Interviewer: The target is an ArsR family transcriptional regulator from Halomarina, with this sequence: MLATNADSEAVTTPTTDEALALLTDVHRRRVLVSLLDDDIVDPETTLLGDDCPAVELHHVHLPKLDEADVVDWDRDGGFVHRGDRYESIRPLLELLAENPGHLPPNWL

The starting design is an 83-residue minibinder: MSRRERREYRRKLRRFMRESRRVLRSARGRGDPSEESLKEELLGMYAYVMNGSPPPVSLESLDPSIARLIAKKARRFHRLLSA

The two are predicted to dock like this:
Amino acid sequence: MLATNADSEAVTTPTTDEALALLTDVHRRRVLVSLLDDDIVDPETTLLGDDCPAVELHHVHLPKLDEADVVDWDRDGGFVHRGDRYESIRPLLELLAENPGHLPPNWL
Amino acid sequence: MSRRERREYRRKLRRFMRESRRVLRSARGRGDPSEESLKEELLGMYAYVMNGSPPPVSLESLDPSIARLIAKKARRFHRLLSA
């Protein structure tokens, strides 16, 4: 079935591989972790000082997070809320944020 | 919150985000604004857009996520102006 994701069917839990793929990039990790404490963030201010180009943020990272429904990206406003699938990955994000000494340098 | 109230909230928030960029542009013409003065301008803009009236809204009276959003935006603007 396809892959036409225009269908508004119920949100499914991402697979482990899907969740890990979302976490391969530091910018996506920082946005997702910032949403642990805040239900709304401006991703440009969240990524302050990590030199993410605006083109990359708006054309690669935010679309990936929004398409996976882990964030709800308001393109016109430039802010994000937690998406419908955010709660399914929240335990993993909490594990990362609560254990920074177990992570490679600059991972969060 | 009803669907209608949520749509109105998001519309106002989008307006705030767009209008807040004017704070950065205006500040570039005014020398060296402090992070605190930028925060005060953003807070005033937020109050105006969301409530239709100017201060006396303080960061302490806001939802914590919004207060942090405003504070981080002021810090980013300050950093951009100092670069």

How does it sit?

Designer: Every structure and binding effect here is predicted, and none is measured. On the binder's helix 1, R10, L13, R14 and M17 meet a target surface that includes I40, D74, F79 and H81. Helix 3 runs along the target's acid-rich stretch from D37 to L48.

Interviewer: Taking that as the baseline, what do the binder mutations D63P and R76Y do?

Designer: D63, in a loop, sits near the target's similarly charged D39, while R76 on helix 3 rests against target E44, T45 and L48. This candidate is predicted to improve binding and becomes the baseline. P63 has no steady contact, and Y76 keeps T45 and L48. Binder S65 loses its hydrogen bond to target D38, and binder L69 leaves target V41. Relief of charge repulsion or aromatic packing may outweigh those losses, but neither mutation is isolated.

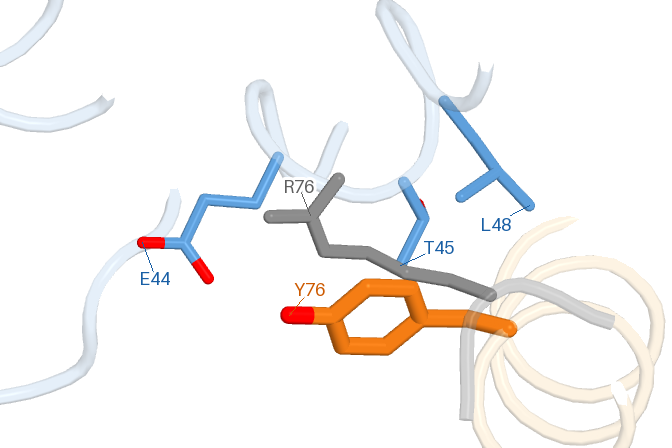
R76Y beside target E44, T45 and L48, with the old side chain gray, the new one orange and target residues blue. These views use one predicted model apiece and draw its polar contacts as dashes; the text goes by what most predictions agree on, which may be fewer bonds.

Interviewer: What about R10F with R28K?

Designer: Both are on helix 1. R10 forms a salt bridge with target D72 and a hydrogen bond to H81, while R28 has no lasting partner. The predicted effect is positive, and both mutations carry forward. F10 lies against target I40, F79 and H81, although binder L69 loses I40. Since K28 stays out of contact, the likelier explanation is the new ring covering a largely hydrophobic patch.

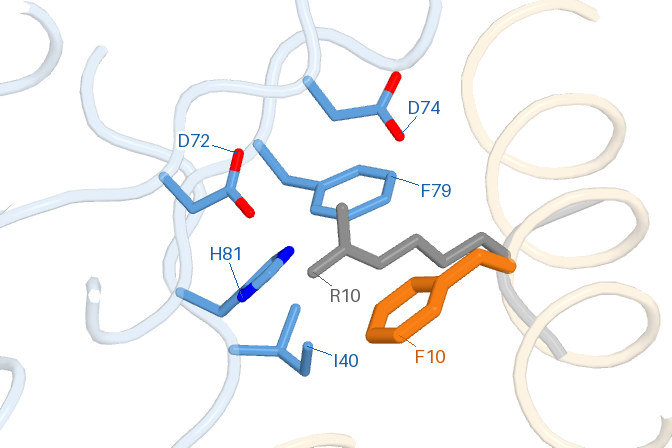
R10F with target I40, D72, D74, F79 and H81.

Interviewer: How does a candidate with R14S, S65R and K73Y fare?

Designer: R14 pairs with target D74 and lies along D76, G77 and F79. On helix 3, S65 touches target D38 and hydrogen-bonds to D39, and binder K73 pairs with target D42. The combination is computed to be strongly unfavorable. No reliable bound arrangement emerges, so new contacts are unknown. Removing charges that complement the target's aspartates is a plausible cause.

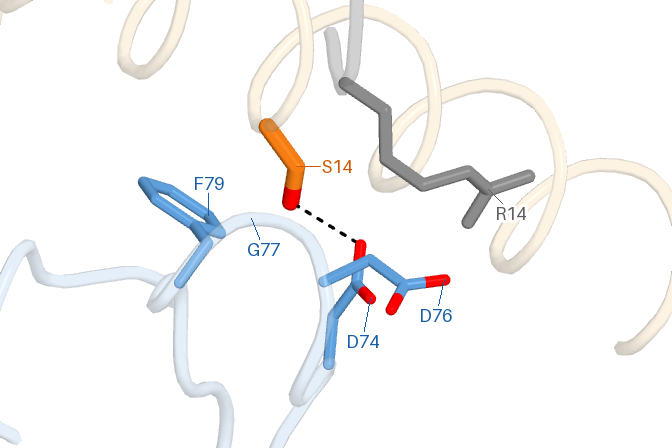
R14S with target D74, D76, G77 and F79.

Interviewer: And R75E with R79K?

Designer: Near the end of helix 3, R75 grazes target L48 and R79 rests on it. The predicted effect is neutral, so the baseline stays. E75 and K79 both contact L48, and binder S65 regains its hydrogen bond to target D38. The leucine probably meets the carbon portions of these side chains, making their charge less important.

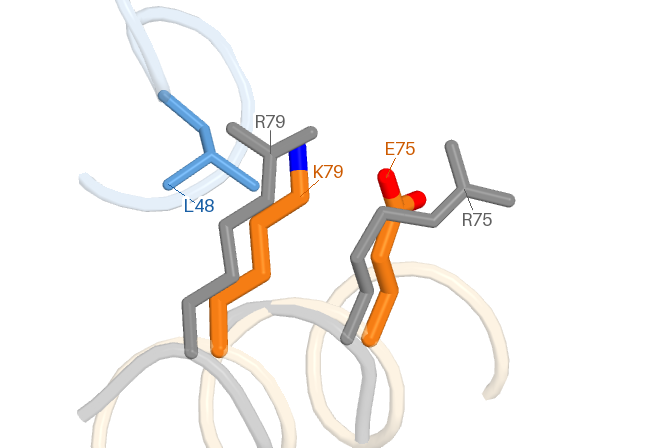
R79K and R75E beside target L48.

Interviewer: What happens with M17K, K72R and R75W?

Designer: M17 nestles against target D42, G77 and F79. Binder K72 only brushes target D38, T45 and T46, as binder R75 does target L48. This candidate is predicted to impair binding severely and has no dependable placement. Putting a charge into methionine's packed site could be costly, though the bulky tryptophan or the arginine might also contribute.

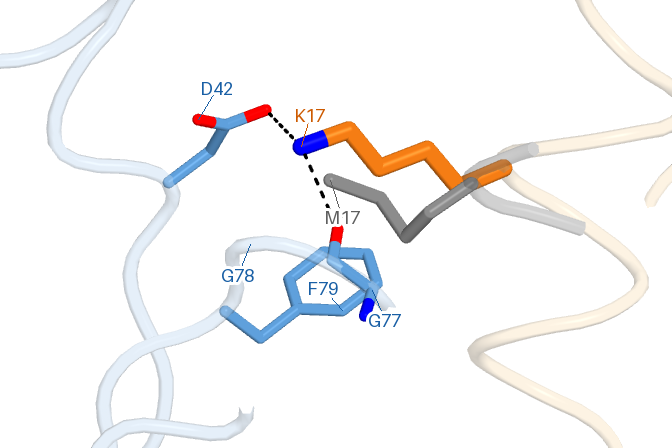
M17K with target D42, G77, G78 and F79.

Interviewer: Suppose the mutations are L13F, S65N and R68G.

Designer: L13 touches target I40 and F79. Binder S65 and R68 both lean on target D38, with the arginine forming a salt bridge there and the serine hydrogen-bonding to D39. The predicted effect is strongly negative. F13 keeps leucine's partners, but N65 loses the hydrogen bond and G68 loses steady contact. Elsewhere, binder R14 leaves target G77, while binder R18, K72 and Y76 gain packing. The lost polar contacts may explain the result, and glycine may also destabilize helix 3.

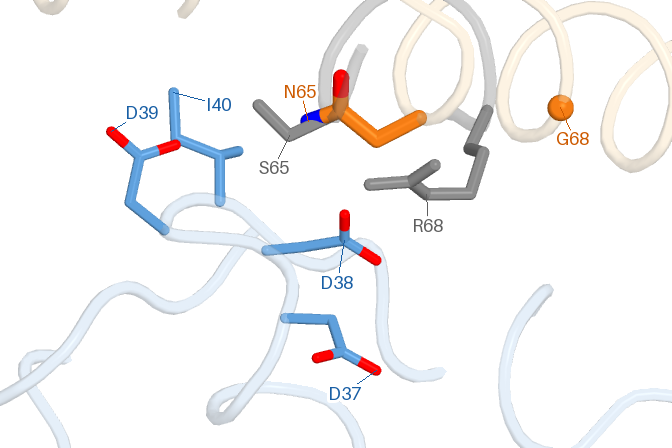
S65N and R68G with target D37, D38, D39 and I40.

Interviewer: What do R14L and R68H give?

Designer: These arginines form salt bridges with target D74 and D38, respectively. Replacing them is computed to be highly unfavorable, and the binder's position becomes uncertain. Leucine is uncharged and histidine mostly so, which suggests that lost attraction to the acidic surface matters at one or both positions.

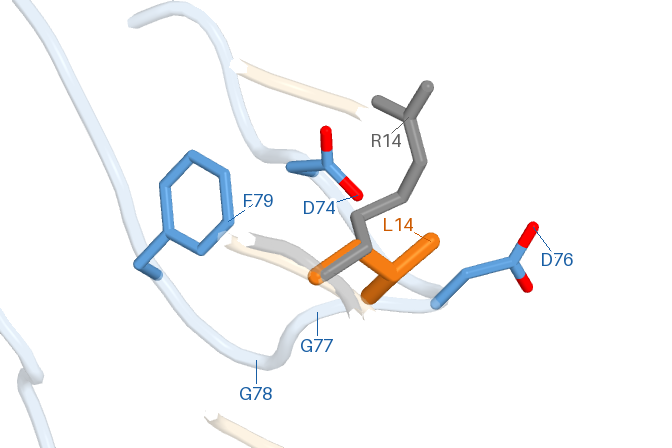
R14L, laid onto the earlier design's pose, with target D74, D76, G77, G78 and F79.

Interviewer: How about Y9F, L69I and K72N?

Designer: Y9 on helix 1 just reaches target I40. On helix 3, L69 now lies against target D42, and K72 skims target D38, T45 and T46. The candidate is predicted to improve binding and becomes the baseline. F9 and I69 both settle against target I40, while N72 only grazes target T45. Better hydrophobic enclosure of I40 is a reasonable inference, although the credit belongs to the set.

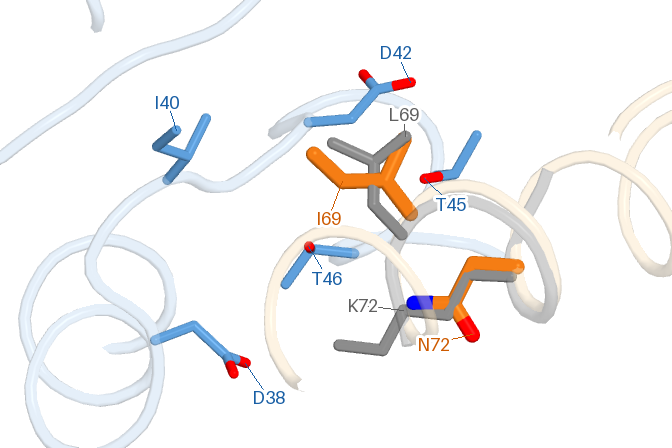
L69I and K72N with target D38, I40, D42, T45 and T46.

Interviewer: What follows from L59E, K73R and S82Q?

Designer: K73 pairs with target D42, whereas loop residue L59 and helix 3 residue S82 make no persistent contact. Binding is predicted to stay about the same, so none is kept. R73 preserves the salt bridge, suggesting either positive side chain serves. Binder R14 also trades contact with target F79 for D76.

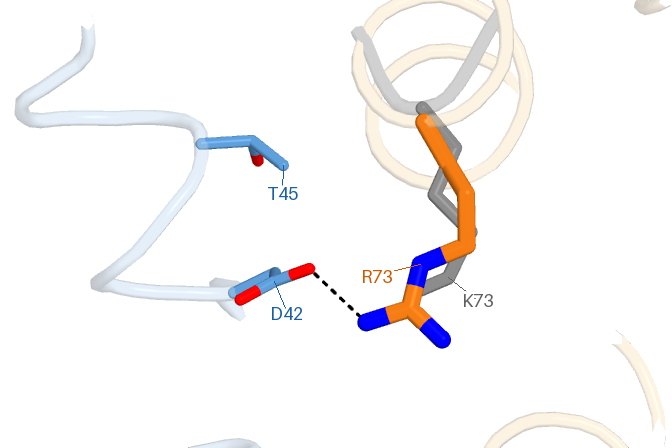
K73R beside target D42 and T45.

Interviewer: And I69Y with N72L?

Designer: I69 sits against target I40, and N72 lightly touches target T45. The predicted effect is negative by a large margin, with no trustworthy model of the complex. Tyrosine may be too large for a site that accommodates leucine or isoleucine, but N72L could share the blame.

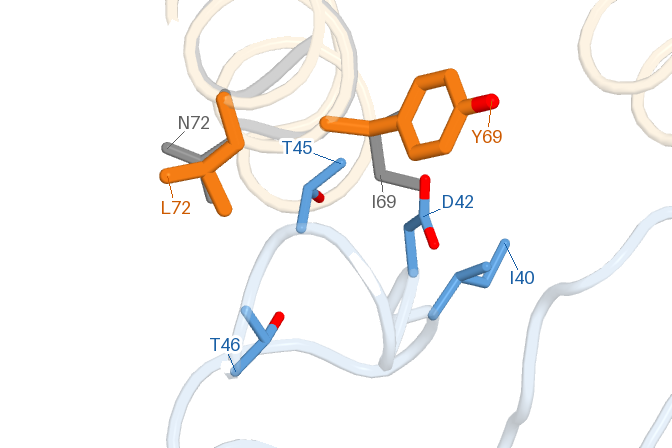
I69Y and N72L, laid onto the earlier design's pose, with target I40, D42, T45 and T46.

Interviewer: What about R25E, E40R and P55A?

Designer: These binder positions lie on helix 1, helix 2 and a loop, respectively, and none holds a contact with the target. The candidate is computed to be neutral, leaving the baseline in place. The replacements also stay off the interface, which probably explains the tolerance.

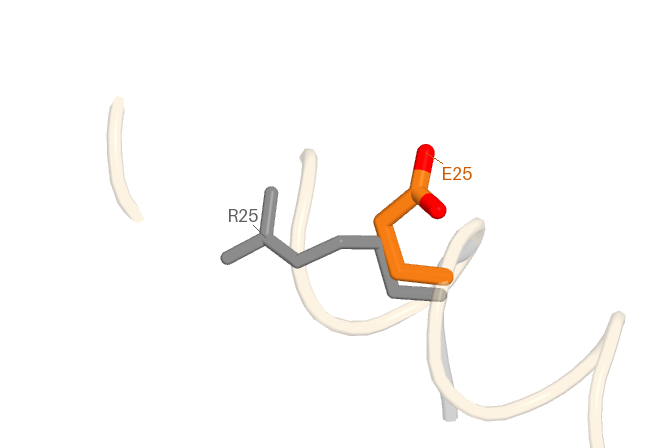
R25E, with no target residue close enough to draw.

Interviewer: How do M17A, R18Y and I66T compare with the baseline?

Designer: M17 fits against target D42, G77 and F79. Its neighbor R18 brushes target D76, and I66 on helix 3 brushes target I40. The mutations are predicted to impair binding greatly, and the bound geometry is unresolved. Alanine may leave a gap where methionine packs. That would fit the M17K candidate too if the site needs a long nonpolar chain, but both come with other mutations.

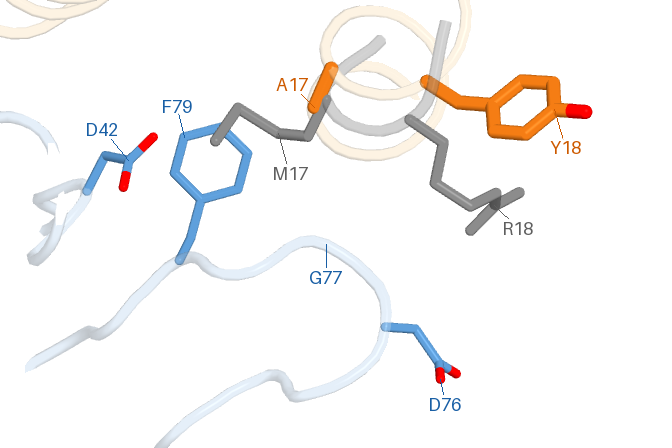
M17A and R18Y with target D42, D76, G77 and F79.

Interviewer: What if K73R and S82Q come without L59E?

Designer: Again, K73 starts paired with target D42, and S82 has no regular partner. The predicted effect is neutral, and the baseline stands. R73 keeps the salt bridge, while binder R14 adds contact with target D76. Conserving the charge at binder position 73 appears sufficient.

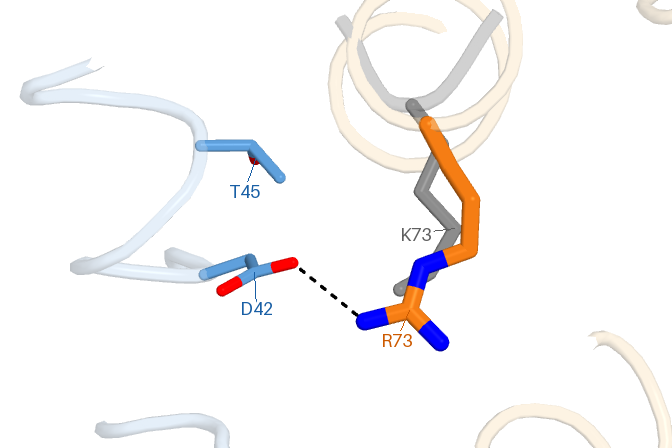
K73R with target D42 and T45.

Interviewer: What do E19A, R22G and S58R do?

Designer: E19 and R22 on helix 1 and S58 in a loop do not consistently engage the target. Predicted binding is essentially unchanged, and the mutations are not adopted. The new residues find no steady partners either, so the interface is probably little disturbed.

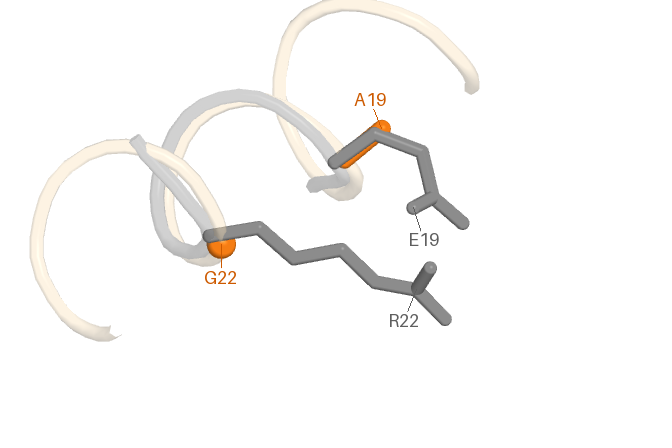
E19A and R22G, with no target residue near enough to show.

Interviewer: How does the combination of R6A, K73S and Y76A fare?

Designer: R6 on helix 1 grazes target H81, K73 pairs with target D42, and Y76 covers target T45 and L48. Shortening them is computed to be very unfavorable. A6 has no stable contact, S73 only skims D42 and T45, and A76 retains just L48. Losing the salt bridge along with some packing is the likely cost.

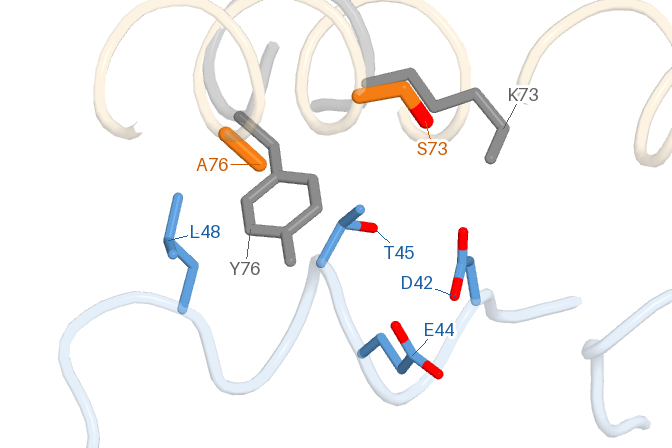
Y76A and K73S with target D42, E44, T45 and L48.

Interviewer: And P64R with K73H?

Designer: P64, at the start of helix 3, has a glancing contact with target D38, and K73 has its salt bridge to target D42. This candidate is predicted to impair binding. Yet R64 pairs with D38 and hydrogen-bonds to the target's D37 backbone, while H73 hydrogen-bonds to D42 and touches target T45. Binder R21 also gains a salt bridge to D42 and a hydrogen bond to the target's G77 backbone. These gains do not explain the result. Losing lysine's charge or proline's rigidity might.

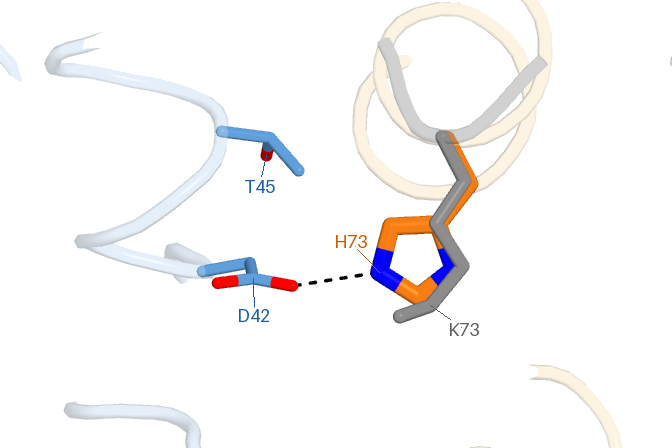
K73H beside target D42 and T45.

Interviewer: Which design is best overall?

Designer: The baseline carrying Y9F, R10F, R28K, D63P, L69I, K72N and R76Y. It is predicted to bind far better than the start, with a confidently modelled interface. Its sequence is: MSRRERREFFRKLRRFMRESRRVLRSAKGRGDPSEESLKEELLGMYAYVMNGSPPPVSLESLPPSIARIIANKARYFHRLLSA

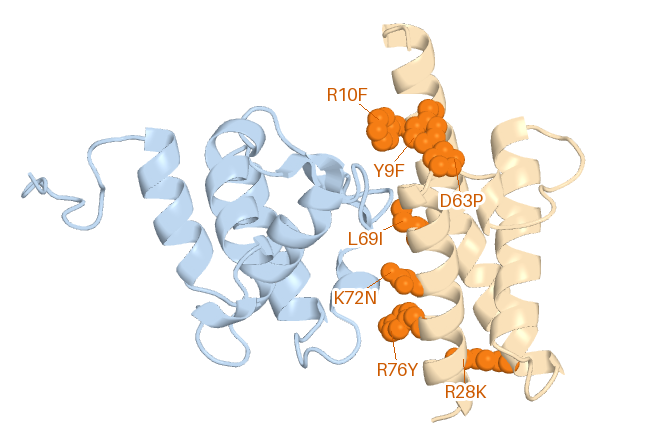
The whole final complex, with the target pale blue, the binder pale orange and side chains that differ from the start as orange spheres.

Interviewer: What does this target want from a binder?

Designer: The predictions favor a hydrophobic center bordered by positive charges. Binder F9, F10, L13 and I69 surround target I40, while binder F10, L13 and M17 cover target F79. That suggests aromatic rings at binder positions 9 and 10, a medium aliphatic chain at 69, and nonpolar bulk at 13 and 17.

Around them, binder R14, R68 and K73 supply long, positive side chains for target D74, D38 and D42, respectively, with arginine also acceptable at 73. The small binder S65 hydrogen-bonds to target D39, and binder Y76 and R79 extend the packing to target L48.

The predictions argue against removing those salt bridges, shrinking or charging binder M17, crowding position 69 or trimming Y76, although each caution rests on combined mutations. Changes confined to positions outside the interface make little predicted difference, and extra polar contacts do not necessarily make up for disturbing the existing ones.